The target is UPF0310 protein PYRAB08750 from Pyrococcus abyssi.

Target sequence: MSYWLCITNRDNWKVVKEKNVWGVPRRHENTMKRVKPGDKLVFYVKQESRKGEVLEPMIVGIFEVVSEPYSDSTKIFKSHTPGETYPIRVKIRPIKIGEVKFKPLIPKLSFIKNKKKWSGHLMGKAMREIPEEDYKLIESLL

Starting minibinder: MSREELIRELRRALKNYRSPDDLDYILNKLVKSYFSEGDFSPTARKLLRLLRKYRNMYDDDPEYEKLTMEIMDVRKEFLEETGEYESEENV

Co-folded model of the target and the binder:
């Protein structure tokens, strides 16, 4: 059983919740191919700025994977990249929904090895594997 | 689009770079528009070269995080030259 951190924005988090599906771009297919039914997905929404207001990064939910990875280019996710549909997908079901501030967790998360450049462990990824100890910490706080 | 407008767009996109979608926007719009220019600062040219390499790399490549960290450093330098740097810790 593996545990994954899924990195998204608030618009696509709404799609994840509504459709019970997670998707990544084709360039990230090698990571998604490792995902199996029974795996856990932890959803992270990035910092967003709106009219001078900062929306802090948050952990927002835990889902269980319920399908093998599959391809579907139906446009359900939003992207600034023309033609991008996040076509490498898995079906999921919710376990917990909530909100936990991410920044206070950074000192305690073992997968974040460079605490000064913590965002470098997330940047440019749609999802990444995390150790069970980090998953259990996050789960205990939702 | 004028050169000044393109530079302004690059700064805005790099300032707001928060996700894979923002990176793809930068790669598809800004790098294609400015691939062969000669008048950008050395920092801007280096950043564009790194972003082009990055767009062709799978995220399970062992060099992926190293390149990400290098892009963060060069992005910081580029934004500091313009007075627009905000902390990367807010990703």
């Amino acid at each position: 059983m593996s545990y994954w951190l899924c990195i998204t924005n608030r618009d696509n988090w709404k799609v994840v919740k509504e459709k019970n599906v997670w998707g990544v771009p084709r360039r990230h297919e090698n990571t998604m191919k490792r995902v199996k039914p029974g795996d856990k997905l932890v959803f992270y929404v990035k910092q967003e700025s709106r009219k001078g207001e900062v929306l802090e990064p948050m952990i927002v939910g835990i889902f269980e994977v319920v399908s093998e990875p599959y391809s579907d280019s139906t446009k359900i996710f939003k992207s600034h990249t023309p033609g991008e549909t996040y076509p490498i997908r898995v079906k999921i079901r919710p376990i917990k929904i909530g909100e936990v501030k991410f920044k206070p967790l950074i000192p305690k998360l073992s997968f974040i090895k460079n605490k000064k450049k913590w965002s470098g462990h997330l940047m440019g990824k749609a999802m990444r594997e995390i150790p069970e100890e980090d998953y259990k910490l996050i789960e205990s706080l939702l | 689009m004028s050169r000044e407008e393109l530079i302004r767009e690059l700064r805005r996109a790099l300032k707001n770079y928060r996700s894979p979608d923002d990176l793809d926007y930068i790669l598809n719009k800004l790098v294609k528009s400015y691939f062969s220019e000669g008048d950008f600062s050395p920092t801007a040219r280096k950043l564009l070269r790194l972003l082009r390499k990055y767009r062709n790399m799978y995220d399970d490549d062992p060099e992926y995080e190293k390149l990400t960290m290098e892009i963060m450093d060069v992005r910081k330098e580029f934004l500091e030259e313009t007075g627009e740097y905000e902390s990367e810790e807010n990703v």

Every structure and effect on binding described here is computed rather than measured.

## Variant 1

Would you call Y17->Q/P20->A/M72->N in the binder a gain or a loss for binding?

Prediction: Seemingly a wash, so the starting binder remains the working design.

A20 adds target H28 and K125 to proline's contact with G124. However, Q17 only grazes target M123, where tyrosine rested, and N72 gives up target G120. These changes may cancel.

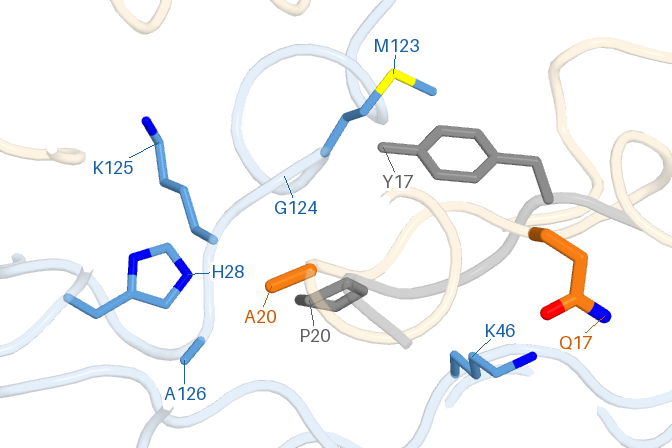
P20->A and Y17->Q near target H28, K46 and M123 to A126, with old side chains gray, new ones orange and target residues blue. Throughout, dashed lines are the polar contacts of just the one model drawn; the discussion ignores those that don't recur across predictions.

## Variant 2

Our budget covers only variants that improve binding. Does Y17->Q/R18->P/S19->N qualify?

Prediction: It qualifies; binding goes up, and this becomes the working design.

The binder shifts, and Q17 leaves target M123 to hydrogen-bond with Y44 and lie against W118 and S119. P18 and N19 lose their predecessors' packing against target K46. Q17 makes no such bond in variant 1, so its new loop neighbours probably help position it.

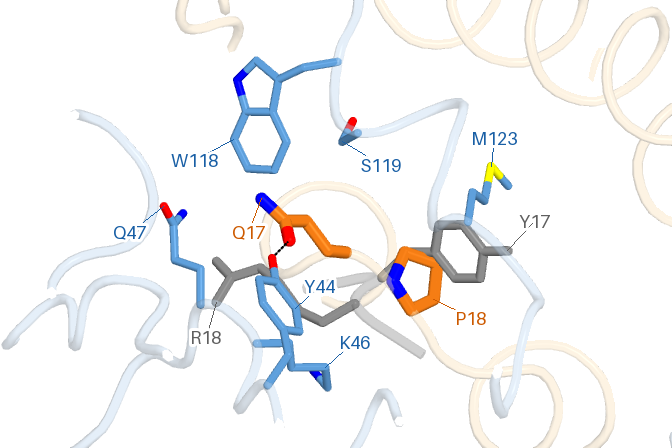
Y17->Q and R18->P near target Y44, K46 and W118, with the old binder laid onto the new pose.

## Variant 3

Does P18->L/Y64->Q/N90->Y reduce the binder's hold on the target?

Prediction: No, the hold becomes firmer, and all three edits carry forward.

L18 forms a backbone-to-backbone hydrogen bond with target G124, plausibly because leucine has the amide hydrogen that proline lacks. Q64 bonds to target K125 instead of G124, while Y90 makes no lasting contact. No edit can be credited alone.

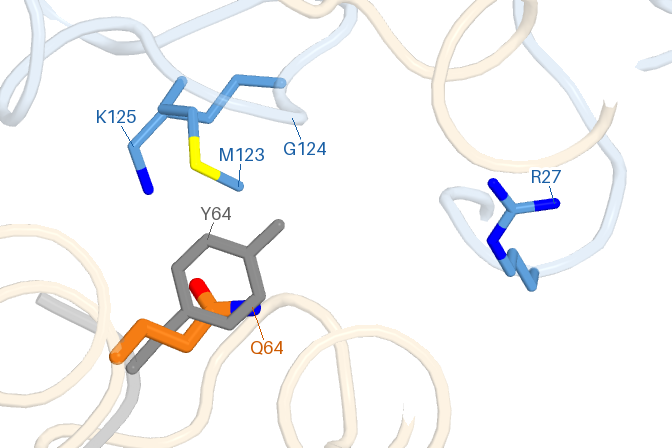
Y64->Q beside target G124 and K125.

## Variant 4

In your view, is L51->S/Y54->H/M69->D a gain or a loss?

Prediction: Seemingly a large loss. The working design stands.

The binder sits differently. S51 loses a faint touch on target M123, and H54 lacks tyrosine's bond to that residue's backbone. Where methionine lay against target N114, K117, G120 and H121, D69 merely brushes K117, suggesting that a short, charged side chain covers this patch poorly.

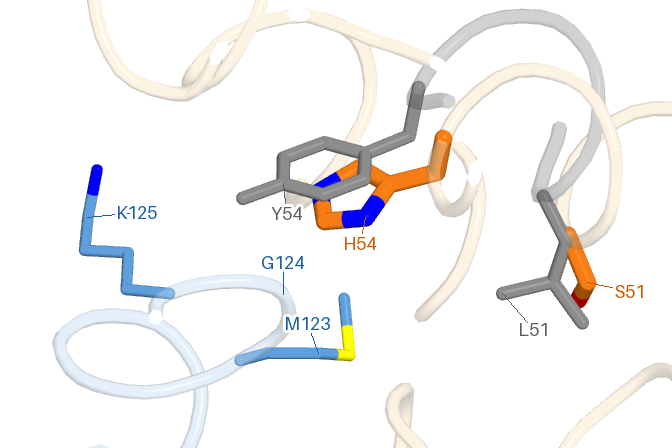
Y54->H and L51->S near target M123, G124 and K125.

## Variant 5

If we can afford only improvements, does Y25->S/R55->Y/D73->Q make the cut?

Prediction: It doesn't; binding falls sharply.

S25 loses the tyrosine's contact with target H80, and Q73 replaces a salt bridge to target K117 with a hydrogen bond. Y55 still meets target R27, but binder Q17 loses its bonds to target Y44, K46 and Q47. The damage may be spread across several sites.

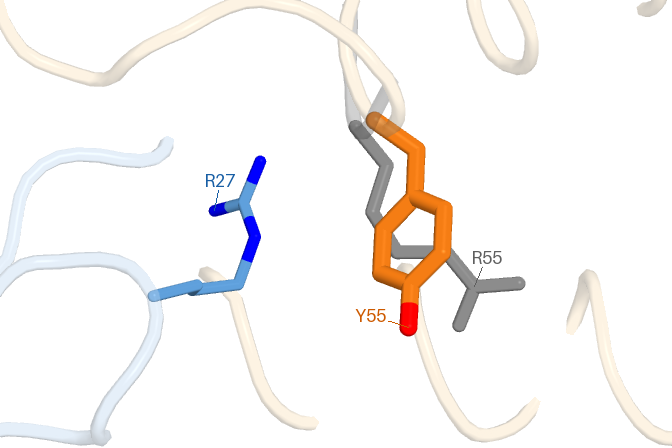
R55->Y beside target R27.

## Variant 6

May I ask whether N16->Q/R55->E/E89->Q loosens the hold?

Prediction: Yes, the hold is greatly reduced.

An acid might seem suited to target R27, yet E55 loses the contact arginine had there. The binder shifts, with Q16 moving from target S49 to T81 and P82. Q89 gains a bond to target S119, but binder Q17 loses those to target Y44 and K46.

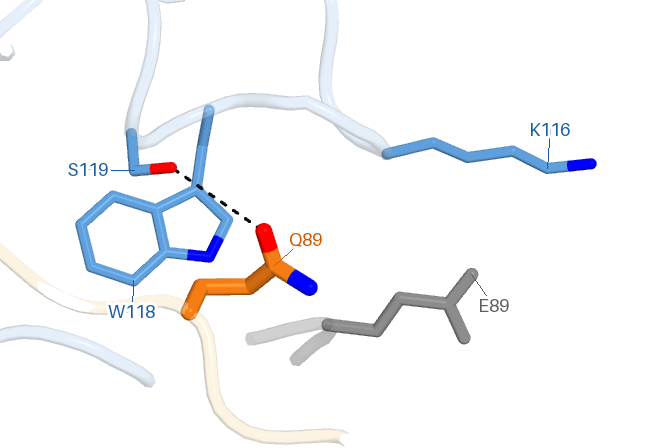
E89->Q near target W118 and S119, with the old binder laid onto the new pose.

## Variant 7

Gain or loss: what do you expect from N19->E/D21->Y/E86->V?

Prediction: Seemingly a heavy loss.

Binder D21 hydrogen-bonds to target S79 and H80, and the bulky tyrosine abandons both, suggesting that this loop suits a small polar partner. In the shifted pose, E19 trades target K46 for Q47 and E48. Binder position 86 has no stable contact either way.

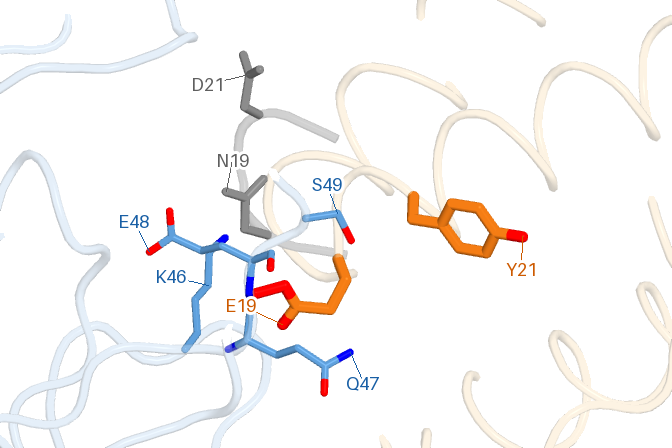
N19->E and D21->Y near target K46 to S49, with the old binder laid onto the new pose.

## Variant 8

Only tighter binding earns a place in the budget. Does P20->M/Y54->D/R55->Q earn one?

Prediction: It doesn't; binding goes down.

Compact P20 nestles against target G124, K125 and A126, whereas the longer methionine only skims the surface as the binder shifts. D54 loses tyrosine's bond and packing at target M123. Q55 reaches target R27 through a backbone bond, apparently too little compensation.

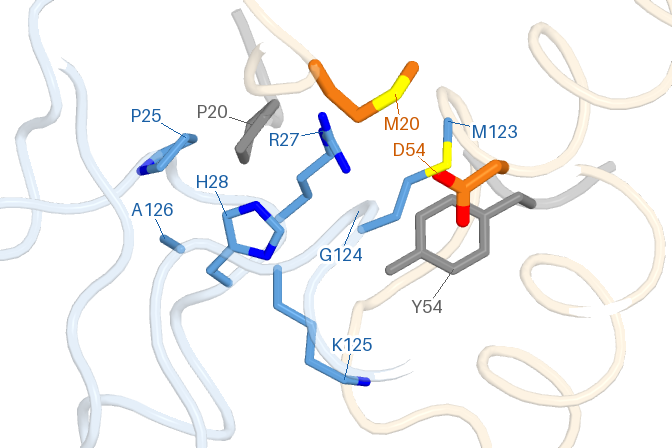
P20->M and Y54->D near target R27 and M123 to A126.

## Variant 9

Does P20->A/Q64->Y weaken the binder's grip?

Prediction: No, the grip becomes slightly firmer, and both edits are kept.

A20 stays against target K125 and A126, reaches H28, and forms a backbone bond with K125. The restored Y64 bonds to the backbone of target M123 and G124 while lying along K125. This hints that variant 3 owes its gain to something other than Q64.

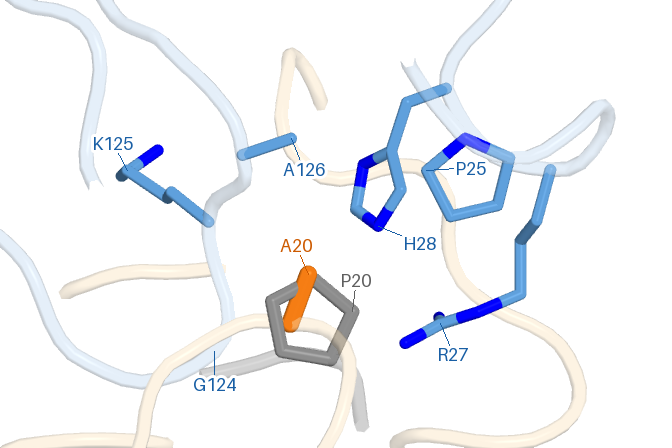
P20->A near target H28, K125 and A126.

## Variant 10

Would you judge N19->Q/M72->W a gain or a loss?

Prediction: Seemingly a slight gain, and both edits join the working design.

Q19, one carbon longer, keeps target K46 and reaches I7. W72 keeps target K117, exchanges G120 for M123, and hydrogen-bonds to S119. Tryptophan offers both a broad face and a hydrogen donor, though either edit could explain the gain.

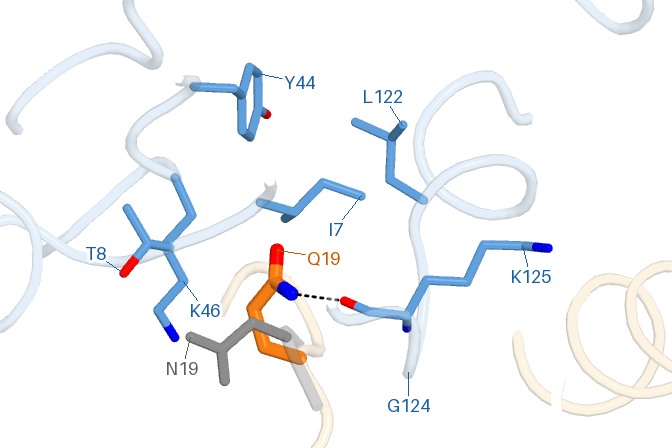
N19->Q near target I7, Y44 and K46.

## Variant 11

With funds only for improvements, does L18->V/T68->M qualify?

Prediction: It doesn't; binding declines.

V18 preserves leucine's contacts with target M123 and G124. M68 still touches target M123 but, lacking threonine's hydroxyl, loses the bond to the G120 backbone. That may be the cost, although binder Q17 also loses bonds to target K46 and Q47.

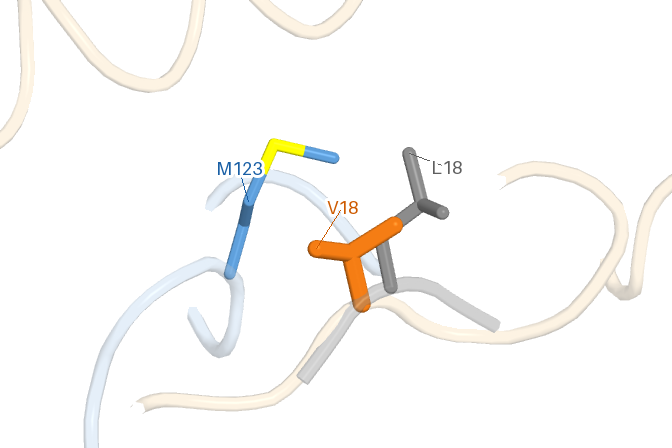
L18->V beside target M123.

## Variant 12

Do you think W72->N/K76->F reduces the hold?

Prediction: Yes, the hold is reduced.

N72 retains tryptophan's target partners S119 and M123 and bonds to the K117 backbone. F76 adds packing against target K117, where lysine had none. These local contacts do not explain the decline, though binder Q17 loses some contact with target Y44 and Q47.

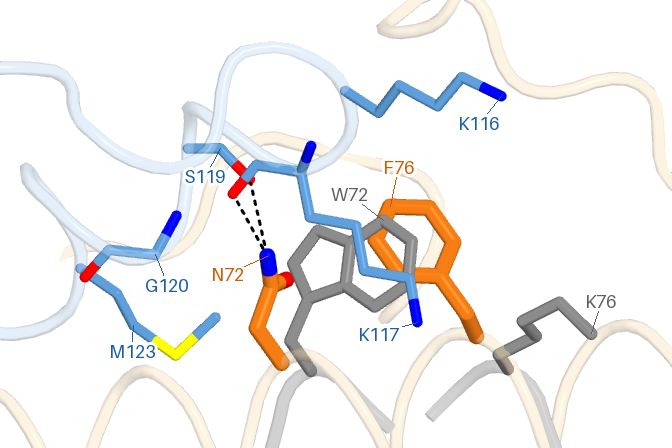
W72->N and K76->F near target K117, S119 and M123.

## Variant 13

Which would you call Q17->F/Y54->N/D59->Q, a gain or a loss?

Prediction: Seemingly a large loss.

The F17 ring cannot hydrogen-bond, and it leaves target Y44, K46 and Q47 for M123 and G124 as the binder shifts. N54 loses tyrosine's contact with target R27. Q59 keeps its bonds to target H28 and T31 and adds one to M127, without rescuing the variant.

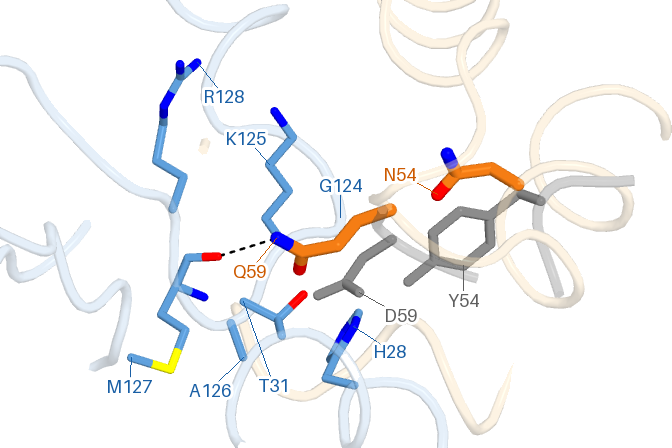
D59->Q and Y54->N near target H28, T31, G124 and M127.

## Variant 14

Does Q19->N/Y54->W/W72->M fit a budget reserved for better binding?

Prediction: It doesn't; binding is about flat, and the working design is unchanged.

W54 lies against target R27 and G124 as tyrosine does, suggesting that either large aromatic can serve. N19 loses target I7 and M72 loses the bond to target S119, but both keep their other packing.

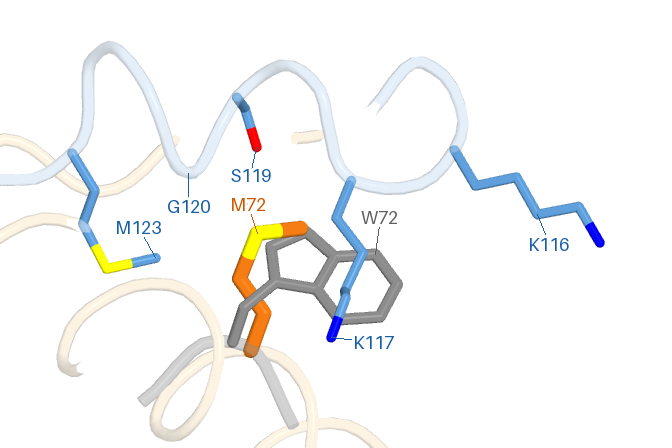
W72->M near target K117, S119 and M123.

## Variant 15

If you don't mind my asking, does Q17->F/W72->R lessen the hold?

Prediction: Yes, the hold is much reduced.

R72 still lies against target K117 and M123, though it brings positive charge near that lysine. F17 again forfeits glutamine's bonds to target Y44, K46 and Q47. Both variants with F17 fall steeply, making it the likelier cause, although it is never tested alone.

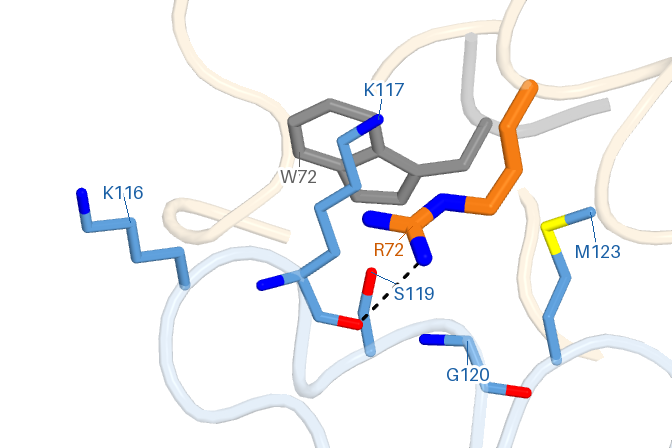
W72->R near target K117, G120 and M123.

## What the target asks of a binder

The best design is variant 10, predicted to bind far better than the start. It carries Y17->Q/R18->L/S19->Q/P20->A/M72->W/N90->Y.

Final sequence: MSREELIRELRRALKNQLQADDLDYILNKLVKSYFSEGDFSPTARKLLRLLRKYRNMYDDDPEYEKLTMEIWDVRKEFLEETGEYESEEYV

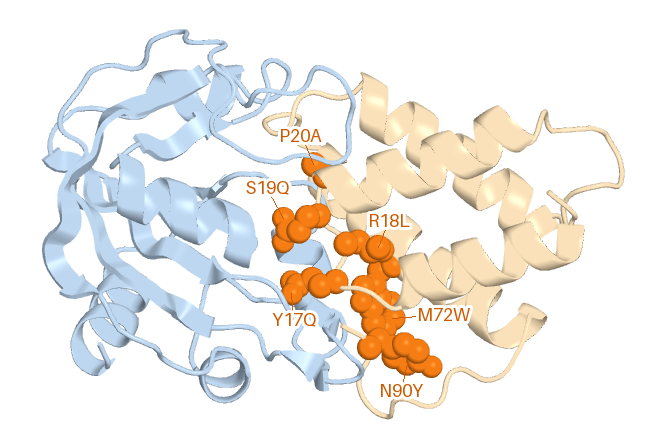
The final complex, with the target pale blue, the binder pale orange and side chains that differ from the start as orange spheres.

Because the edits come in groups, each preference is an inference. The predictions favor a binder loop with glutamine at 17, positioned to hydrogen-bond with target Y44, K46 and Q47. Beside it, they favor L18 pairing with the backbone of target G124, an amide at 19 against target K46, a small residue at 20, and D21 bonding to the target's S79 to T81 loop.

Elsewhere on the binder, they favor a large aromatic at 54 against target R27 and G124, with Y64 and T68 offering hydroxyls to the target backbone at G124 and G120. Binder M69 and a tryptophan or methionine at 72 cover the surface around target K117. Acids complete the modelled interface: binder D59 bonds to target H28 and T31, E65 pairs with target K125 and R128, and D73 with target K117.

The predictions disfavor variants with phenylalanine at binder position 17, bulk at 20 or 21, smaller polar residues at 54 or 69, or methionine at 68. Above all, they favor preserving the hydrogen bonds of binder Q17, whose loss repeatedly accompanies weaker predicted binding even when new contacts appear elsewhere.